Tuning a nanobody against a bacterial toxin

The starting design is a 125-residue nanobody, modelled against one face of a bacterial toxin. Every structure and outcome here is predicted, not measured.

Target sequence: MRNKRIEFNTEKNDWLKKERGISFEEVIRAIESEAGLLDDVQHSLHKHQHVFVINMRGYAYNVPYVEDEEKIFLKTAYPSRKAKKIYKLK

Starting nanobody: DVQLVESGGGLVQPGGSLRLSCAASGRSFSKRDMGWFRQAPGKAREFVVAIFEEGDTFDAVSLEGRFTISRDNAKNTVYLQINSLRPEDTAVYYCASSLEDDDDDPYAPEGYAYWGQGTLVTVSS

Backbone model:
């Protein structure tokens, strides 16, 4: 799992930077760090999708993604109040 | 269910300030995430700012910190403080509320179940 390429849509990344002040580059650094990756769960509604739960700047984020044999594709990232509580951030 | 009523819109001069209010009816206000969105004529509705039930806030970075959300759970009211008003801020401003105890994307309109009728802010030169 750690050796798969992590990819994303570059236009989505530009939009996240511009509107939300976050980036997939930052998300990837958190996913790949020991302290930044909090959980990796199957999406409850879309069985083929998963969600990374990450610590980014002291806040919890959900990062929905899809995966095949060669790559992981990140779809988006947004803050999670519940994950912040579960993982006791701040 | 929840009903939201915005107020405080009006005509303001560039560089001015305005405070919008959103009165919420219904139960469990303190358990809801709240947000402000806006829609200018001919444009898509856009995110302005949100506040989680615990008080954490998230704003649209492109708005340069000019928009501040706050809440008063005792009055079931959320506020939007708009500073340094510009002509491009002219829009109908909408208050939105999540379902009770929800944890959806606060930036996305799809994360909100209840919407107010909107209040018009006009910034004239």
């Amino acid at each position: 799992m750690r050796n798969k390429r992590i990819e994303f849509n570059t236009e989505k990344n530009d939009w996240l930077k511009k509107e939300r002040g976050i980036s997939f580059e930052e998300v990837i650094r958190a996913i790949e760090s020991e302290a930044g990756l909090l959980d990796d769960v199957q999406h409850s509604l879309h069985k083929h999708q998963h969600v990374f739960v990450i610590n980014m700047r002291g806040y919890a984020y959900n990062v929905p993604y899809v995966e095949d044999e060669e790559k992981i594709f990140l779809k988006t990232a947004y803050p999670s109040r519940k994950a912040k509580k579960i993982y006791k951030l701040k | 269910d929840v009903q939201l009523v915005e107020s405080g819109g009006g005509l303001v001069q560039p560089g001015g300030s305005l405070r919008l209010s959103c009165a919420a009816s219904g139960r469990s206000f303190s358990k809801r995430d709240m947000g402000w969105f806006r829609q200018a004529p001919g444009k898509a509705r856009e995110f302005v700012v949100a506040i989680f039930e615990e008080g954490d806030t998230f704003d649209a970075v492109s708005l340069e910190g000019r928009f501040t959300i706050s809440r008063d759970n005792a009055k079931n009211t959320v506020y939007l403080q708009i500073n340094s008003l510009r002509p491009e801020d002219t829009a109908v401003y909408y208050c939105a509320s999540s379902l009770e105890d929800d944890d959806d994307d606060p930036y996305a309109p799809e994360g909100y179940a209840y919407w107010g009728q909107g209040t018009l802010v006009t910034v004239s030169s």

Numbering runs sequentially along each chain, without an antibody scheme. The nanobody's CDR2 and CDR3 loops gather around the target's Tyr59, on a strand, and its Tyr78–Ser80 loop. Acidic side chains from all three CDRs meet the target's helical Arg20, Arg81 and Lys84, while framework residues Val61 and Ser62 hydrogen-bond to the target's Glu19. Each design alters the template, meaning the best nanobody so far, which stays unchanged unless a design scores above it.

1. What does Phe52→Leu/Asp103→Lys do, in CDR2 and CDR3? It is expected to hurt badly, and no reliable pose emerges. Phe52 lies against the target's Tyr59, Pro79 and Arg81 in the template, while Asp103 hydrogen-bonds to Ser80 and the Arg81 backbone. Losing a ring and adding positive charge near the target's Lys82 could both be costly, but their effects cannot be separated here.

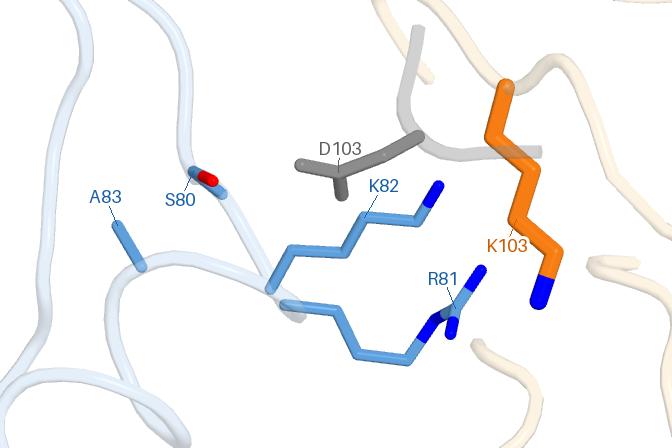
Asp103→Lys is laid onto the template's pose near the target's Ser80, Arg81 and Lys82, with the old side chain gray, the new one orange and the target blue. In every panel, a dashed line is a polar contact in that particular model; only those that persist from model to model count as bonds in the text.

2. How does Phe58→Tyr fare in CDR2? It scores far below the template. Phe58 rests on the target's Tyr59 and Pro79, and the tyrosine version cannot be placed with confidence. The added hydroxyl may lack room or a polar partner.

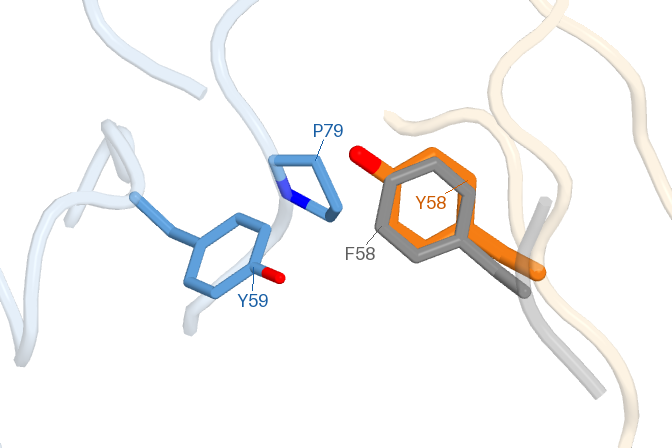
Phe58→Tyr is shown with the target's Tyr59 and Pro79.

3. What follows from Asp105→Gly in CDR3? This is expected to hurt considerably. Aspartate forms a salt bridge with the target's Arg20 and leans on Tyr78, whereas glycine only grazes Tyr78 and Pro79. Neighbouring residues gain contacts, apparently too little to replace the charge pair.

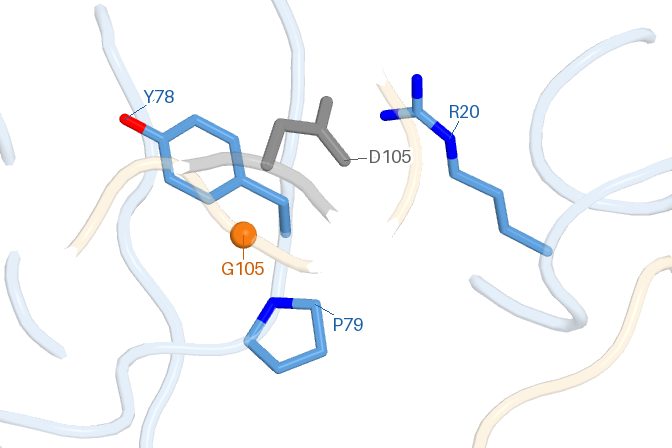
Asp105→Gly is shown with the target's Arg20, Tyr78 and Pro79.

4. Does Asp103→Gln make a difference? The design scores level with the template and is not kept. Glutamine gives up the hydrogen bond to the target's Ser80 but bonds to the backbone of both Pro79 and Arg81, still touching Lys82. A suitable polar group seems to serve here even without a charge.

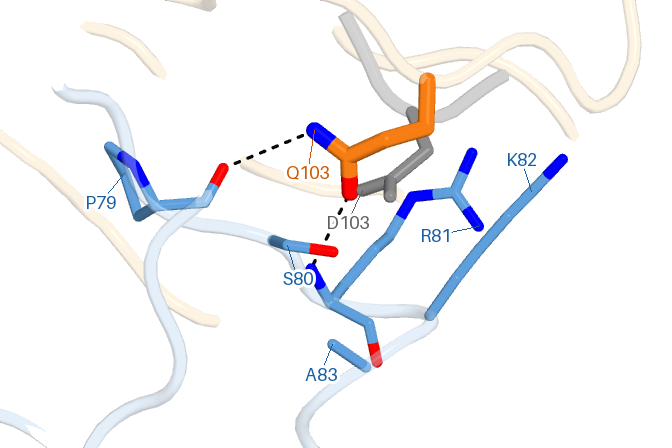
Asp103→Gln is shown with the target's Pro79, Ser80, Arg81 and Lys82.

5. What about Asp101→Met/Tyr107→Phe, both in CDR3? The pair scores below the template. Methionine loses Asp101's salt bridge to the target's Arg81 and its backbone hydrogen bond to Lys82. Phe107 keeps the tyrosine's contacts with the target's Arg20 and Pro79 and adds Tyr78, but CDR2 loses some packing on Tyr59. The missing charge is a plausible cause, though neither substitution is tested alone.

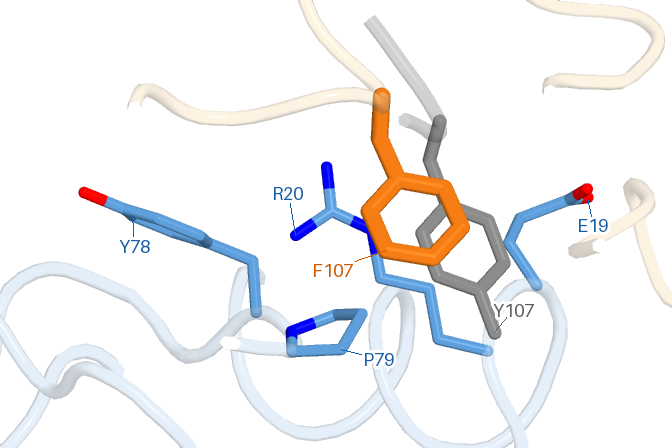
Tyr107→Phe is shown with the target's Arg20, Tyr78 and Pro79.

6. How does Asp105→Tyr compare? It falls far below the template, with no dependable pose. A bulky neutral ring cannot reproduce aspartate's salt bridge to the target's Arg20. Since tiny glycine also does poorly, charge looks like a better explanation than size.

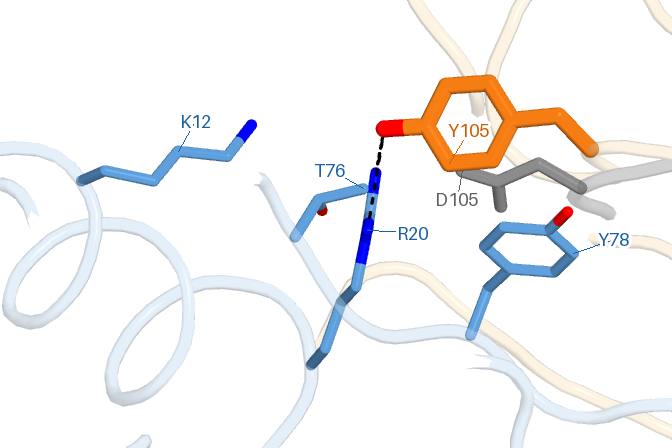
Asp105→Tyr is shown with the target's Arg20, Thr76 and Tyr78.

7. What comes of Glu53→Tyr/Asp103→Ser, in CDR2 and CDR3? Together they are expected to hurt. Tyr53 still touches the target's Arg81, but a hydrogen bond replaces the salt bridge. The shorter Ser103 lets go of the target's Ser80 and Arg81, touching only Lys82 and bonding to its backbone. Phe52 also slips off the target's Pro79. Either substitution could be responsible.

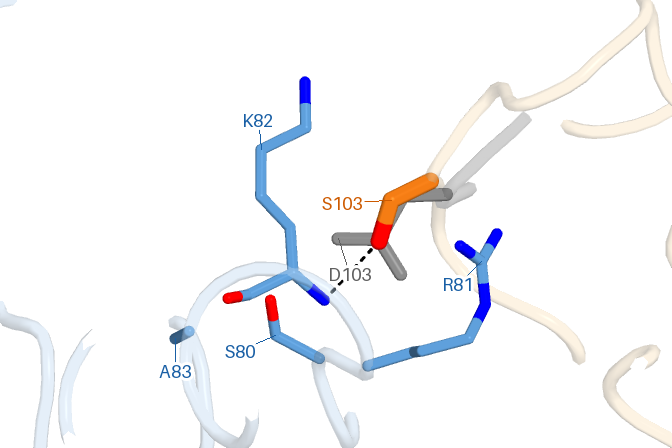
Asp103→Ser is shown with the target's Ser80, Arg81 and Lys82.

8. What happens with Glu54→Asp in CDR2? It is expected to help, and becomes the template. Glutamate simply rests against the target's Arg81, while aspartate keeps that contact and adds a salt bridge to Lys84. Being one carbon shorter appears to position the same charge better.

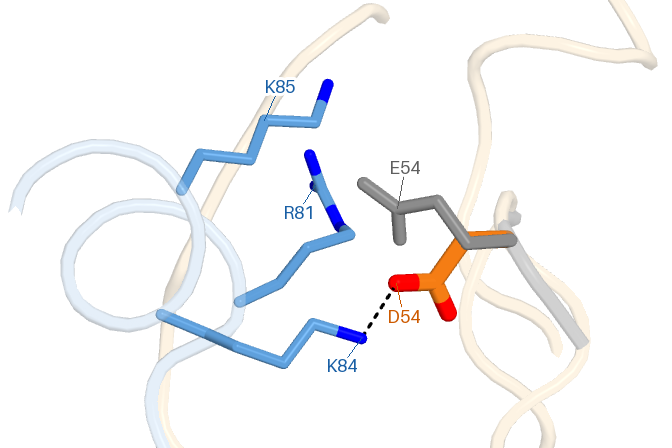
Glu54→Asp is shown with the target's Arg81, Lys84 and Lys85.

9. Does Asp102→Gly matter in CDR3? It scores about even with the template, which stays. This residue hydrogen-bonds to the target's Arg81 through its own backbone, and glycine does the same. That probably makes the side chain dispensable, with the gains and losses elsewhere roughly cancelling.

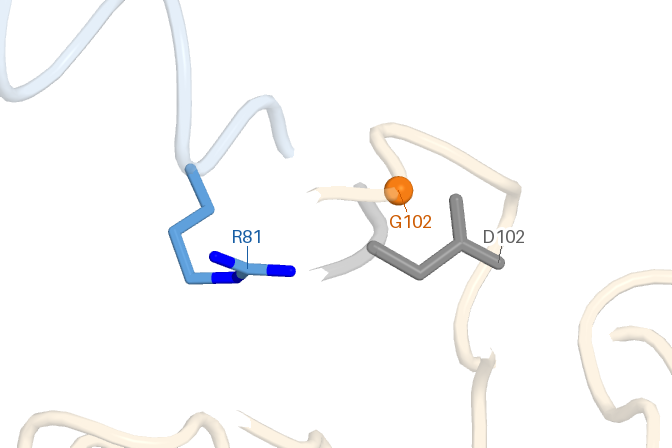
Asp102→Gly is shown with the target's Arg81.

10. Where does Asp54→Thr/Tyr107→Ile land? It scores far below the template and yields no trustworthy pose. Threonine lacks the charge that pairs with the target's Lys84, and branched isoleucine lacks the flat ring that covers Arg20 and Pro79. Both are plausible costs, and the design cannot tell them apart.

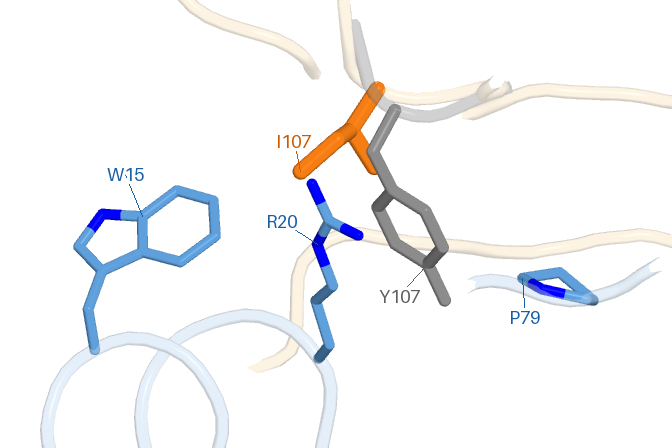
Tyr107→Ile is laid onto the template's pose near the target's Trp15, Arg20 and Pro79.

11. What is the effect of Asp56→Ala in CDR2? It is expected to hurt a great deal. Alanine still touches the target's Tyr59 but loses both the hydrogen bond to it and the salt bridge to Lys84. Although Asp54 picks up a bond to the target's Tyr59, a methyl group seems to offer too little in return.

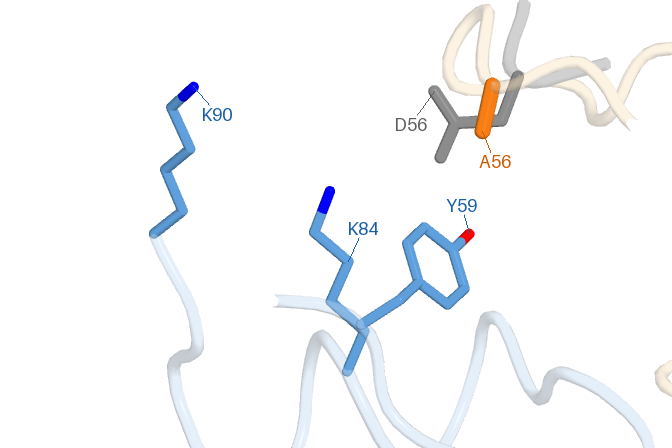
Asp56→Ala is shown with the target's Tyr59 and Lys84.

12. How does Phe52→Tyr turn out? The design scores below the template. Tyrosine gains a hydrogen bond to the backbone of the target's Pro79 and stays against Arg81, but loses phenylalanine's packing on Tyr59 and Pro79. Asp54 and Asp56 each lose packing too. Satisfying the hydroxyl may pull the ring out of place.

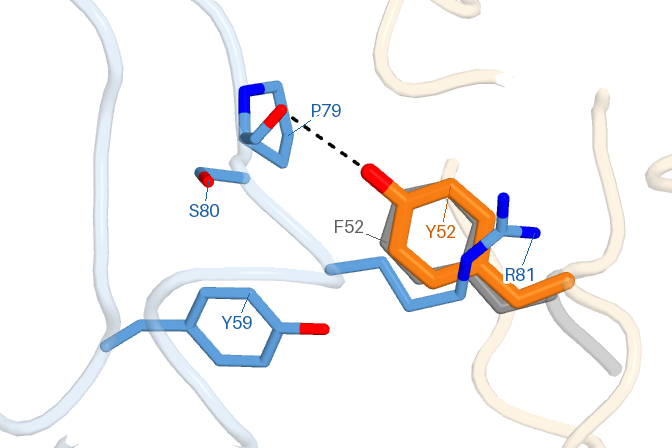
Phe52→Tyr is shown with the target's Tyr59, Pro79 and Arg81.

13. What does Asp105→Gln bring? It is expected to hurt severely, and the pose becomes uncertain. Glutamine is polar but cannot form aspartate's salt bridge with the target's Arg20. Small, aromatic and polar replacements all do poorly, suggesting that this position needs its negative charge.

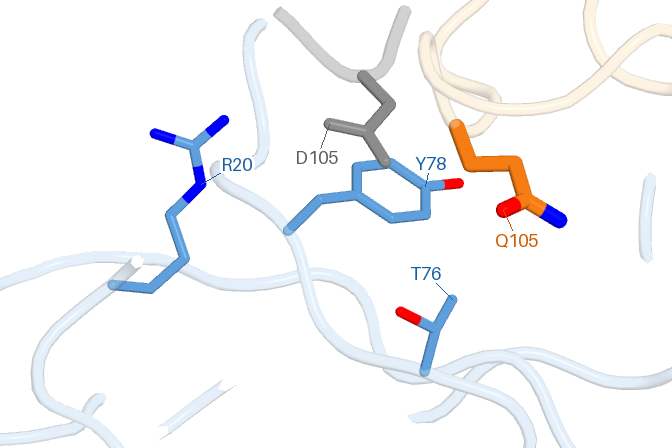
Asp105→Gln is shown with the target's Arg20, Thr76 and Tyr78.

14. How does Asp56→Phe fare? It scores above the template and replaces it. Phenylalanine gives up aspartate's hydrogen bond and salt bridge but spreads across the target's Tyr59 and Pro79. Asp54 leaves the target's Lys84 to bond with Tyr59, while Phe58 loses its contact with that tyrosine. Unlike alanine, a ring seems to bury enough surface to repay the lost polar contacts.

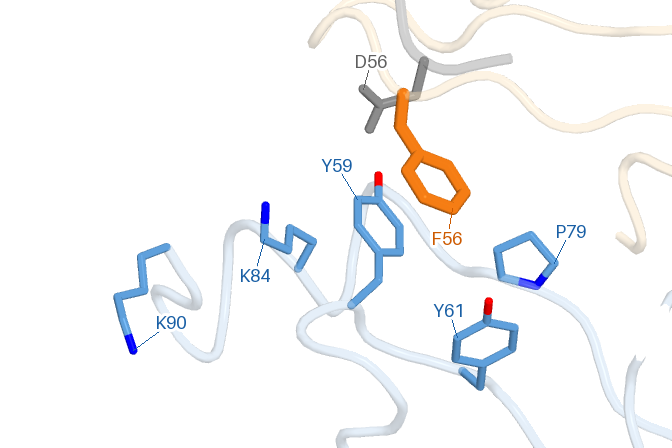
Asp56→Phe is shown with the target's Tyr59, Pro79 and Lys84.

15. What results from Asp103→Val? This is expected to hurt. In the current template, Asp103 hydrogen-bonds to the target's Asn62 and Ser80 and touches Lys82. Valine's side chain cannot hydrogen-bond and holds no lasting contact. Set beside the neutral result for glutamine, this points to a need for polarity.

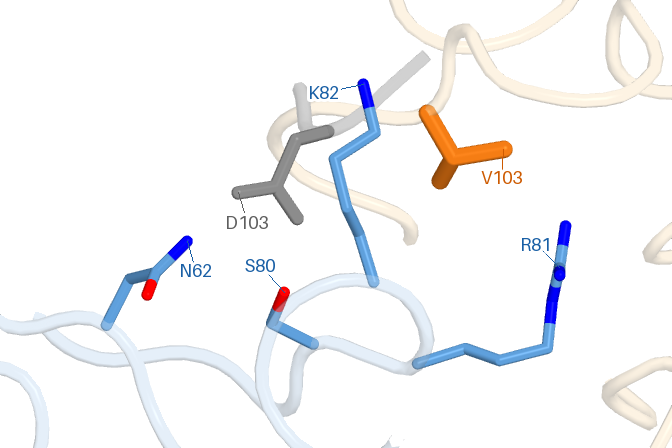
Asp103→Val is shown with the target's Asn62, Ser80 and Lys82.

16. What does Phe52→Asn do? It scores far below the template, without a convincing pose. A small amide presumably cannot fill the space that the ring occupies among the target's Tyr59, Pro79 and Arg81.

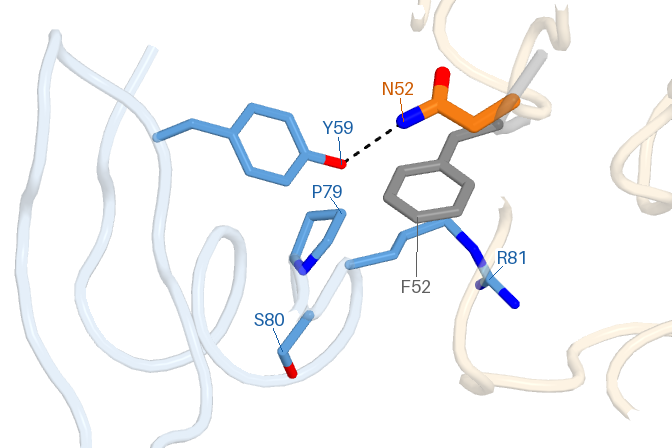
Phe52→Asn is shown with the target's Tyr59, Pro79 and Arg81.

17. What about Asp33→Thr/Asp104→Arg, in CDR1 and CDR3? The pair is expected to help and is carried forward. Thr33 loses the aspartate's salt bridge to the target's Arg81 and makes no stable contact, while residue 104 only brushes the target's Tyr78 before and after. Elsewhere, Asp54 gains a salt bridge to the target's Arg81, Asp101 gains one to Lys85, and Phe52 reaches Ser80. Thinning the crowd of acids may let the rest pair better, but neither substitution can be credited alone.

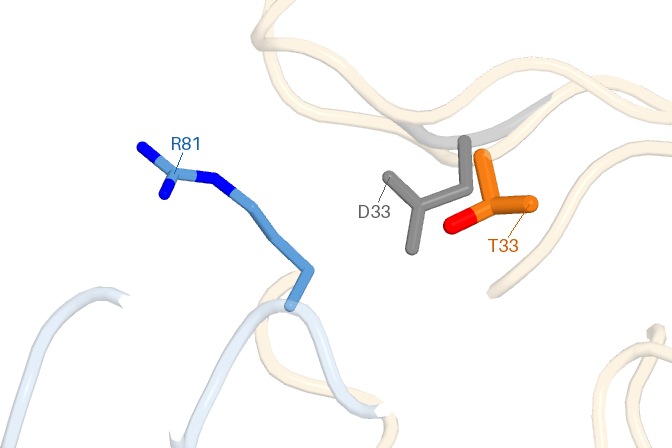
Asp33→Thr is shown with the target's Arg81.

18. How does Phe52→Leu do by itself? It scores far below the template. Leucine retains the target's Tyr59 and Arg81 but loses Pro79 and Ser80, and Asp54 stops packing against Tyr59. Hydrophobicity alone seems insufficient without the ring's breadth. This substitution may also account for much of the drop in design 1.

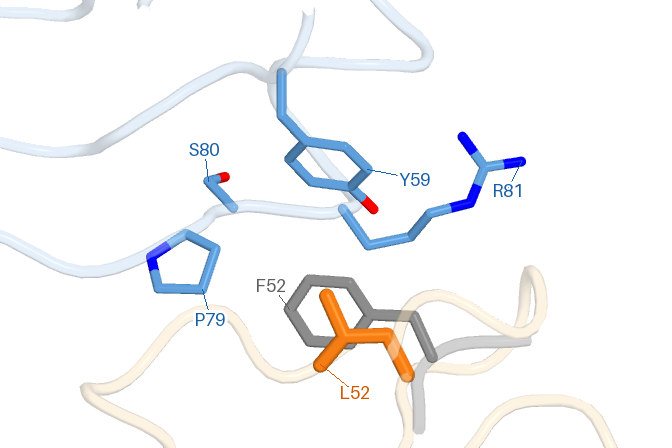
Phe52→Leu is shown with the target's Tyr59, Pro79, Ser80 and Arg81.

19. What follows from Phe56→Glu? It is expected to hurt. Glutamate touches the target's Tyr59 but loses Pro79, and recovers neither of the polar bonds that aspartate makes here in earlier designs. Asp101 also loses its salt bridge to the target's Lys85. The ring's wider coverage appears to be worth more than an unpaired charge.

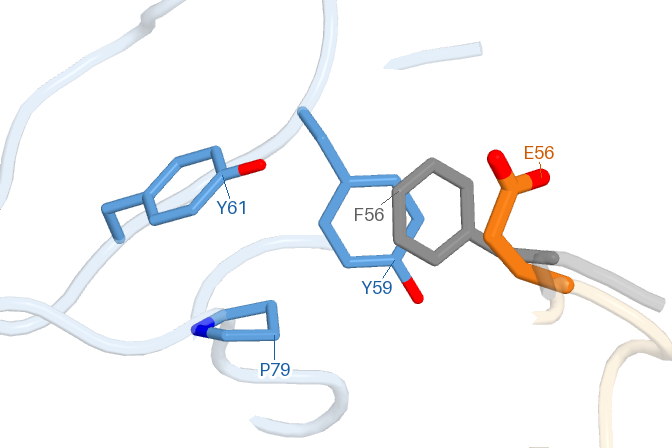
Phe56→Glu is shown with the target's Tyr59, Tyr61 and Pro79.

The best overall is design 17, which carries Asp33→Thr/Glu54→Asp/Asp56→Phe/Asp104→Arg. It scores far above the starting nanobody, and its interface is predicted with confidence.

Final nanobody: DVQLVESGGGLVQPGGSLRLSCAASGRSFSKRTMGWFRQAPGKAREFVVAIFEDGFTFDAVSLEGRFTISRDNAKNTVYLQINSLRPEDTAVYYCASSLEDDDRDPYAPEGYAYWGQGTLVTVSS

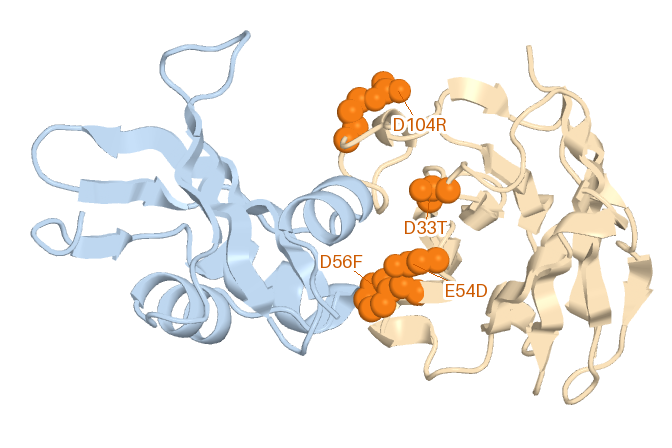
The final complex shows the target in pale blue, the nanobody in pale orange, and side chains that differ from the start as orange spheres.

The predictions favor a binder that covers the target's Tyr59 and Pro79 with aromatic rings and surrounds them with well-placed acids. Phenylalanine is preferred at nanobody positions 52, 56 and 58, with Pro106 and Tyr107 extending the packing over the target's Tyr78 and Pro79. Asp105 is strongly favored opposite the target's Arg20, and aspartate is preferred to glutamate at 54. In the best design, Glu53, Asp54 and Asp101 pair with the target's Arg81 or Lys85. Position 103 suits a hydrogen-bonding side chain such as aspartate or glutamine. Framework Val61 and Ser62 also contact the target's Glu19, though neither is varied.

Not every acid is needed, since 102 tolerates glycine and the pair at 33 and 104 can be replaced together. The predictions argue against shrinking the ring at 52, adding a hydroxyl at 52 or 58, putting alanine or glutamate at 56, making 103 nonpolar, or removing the charge at 105.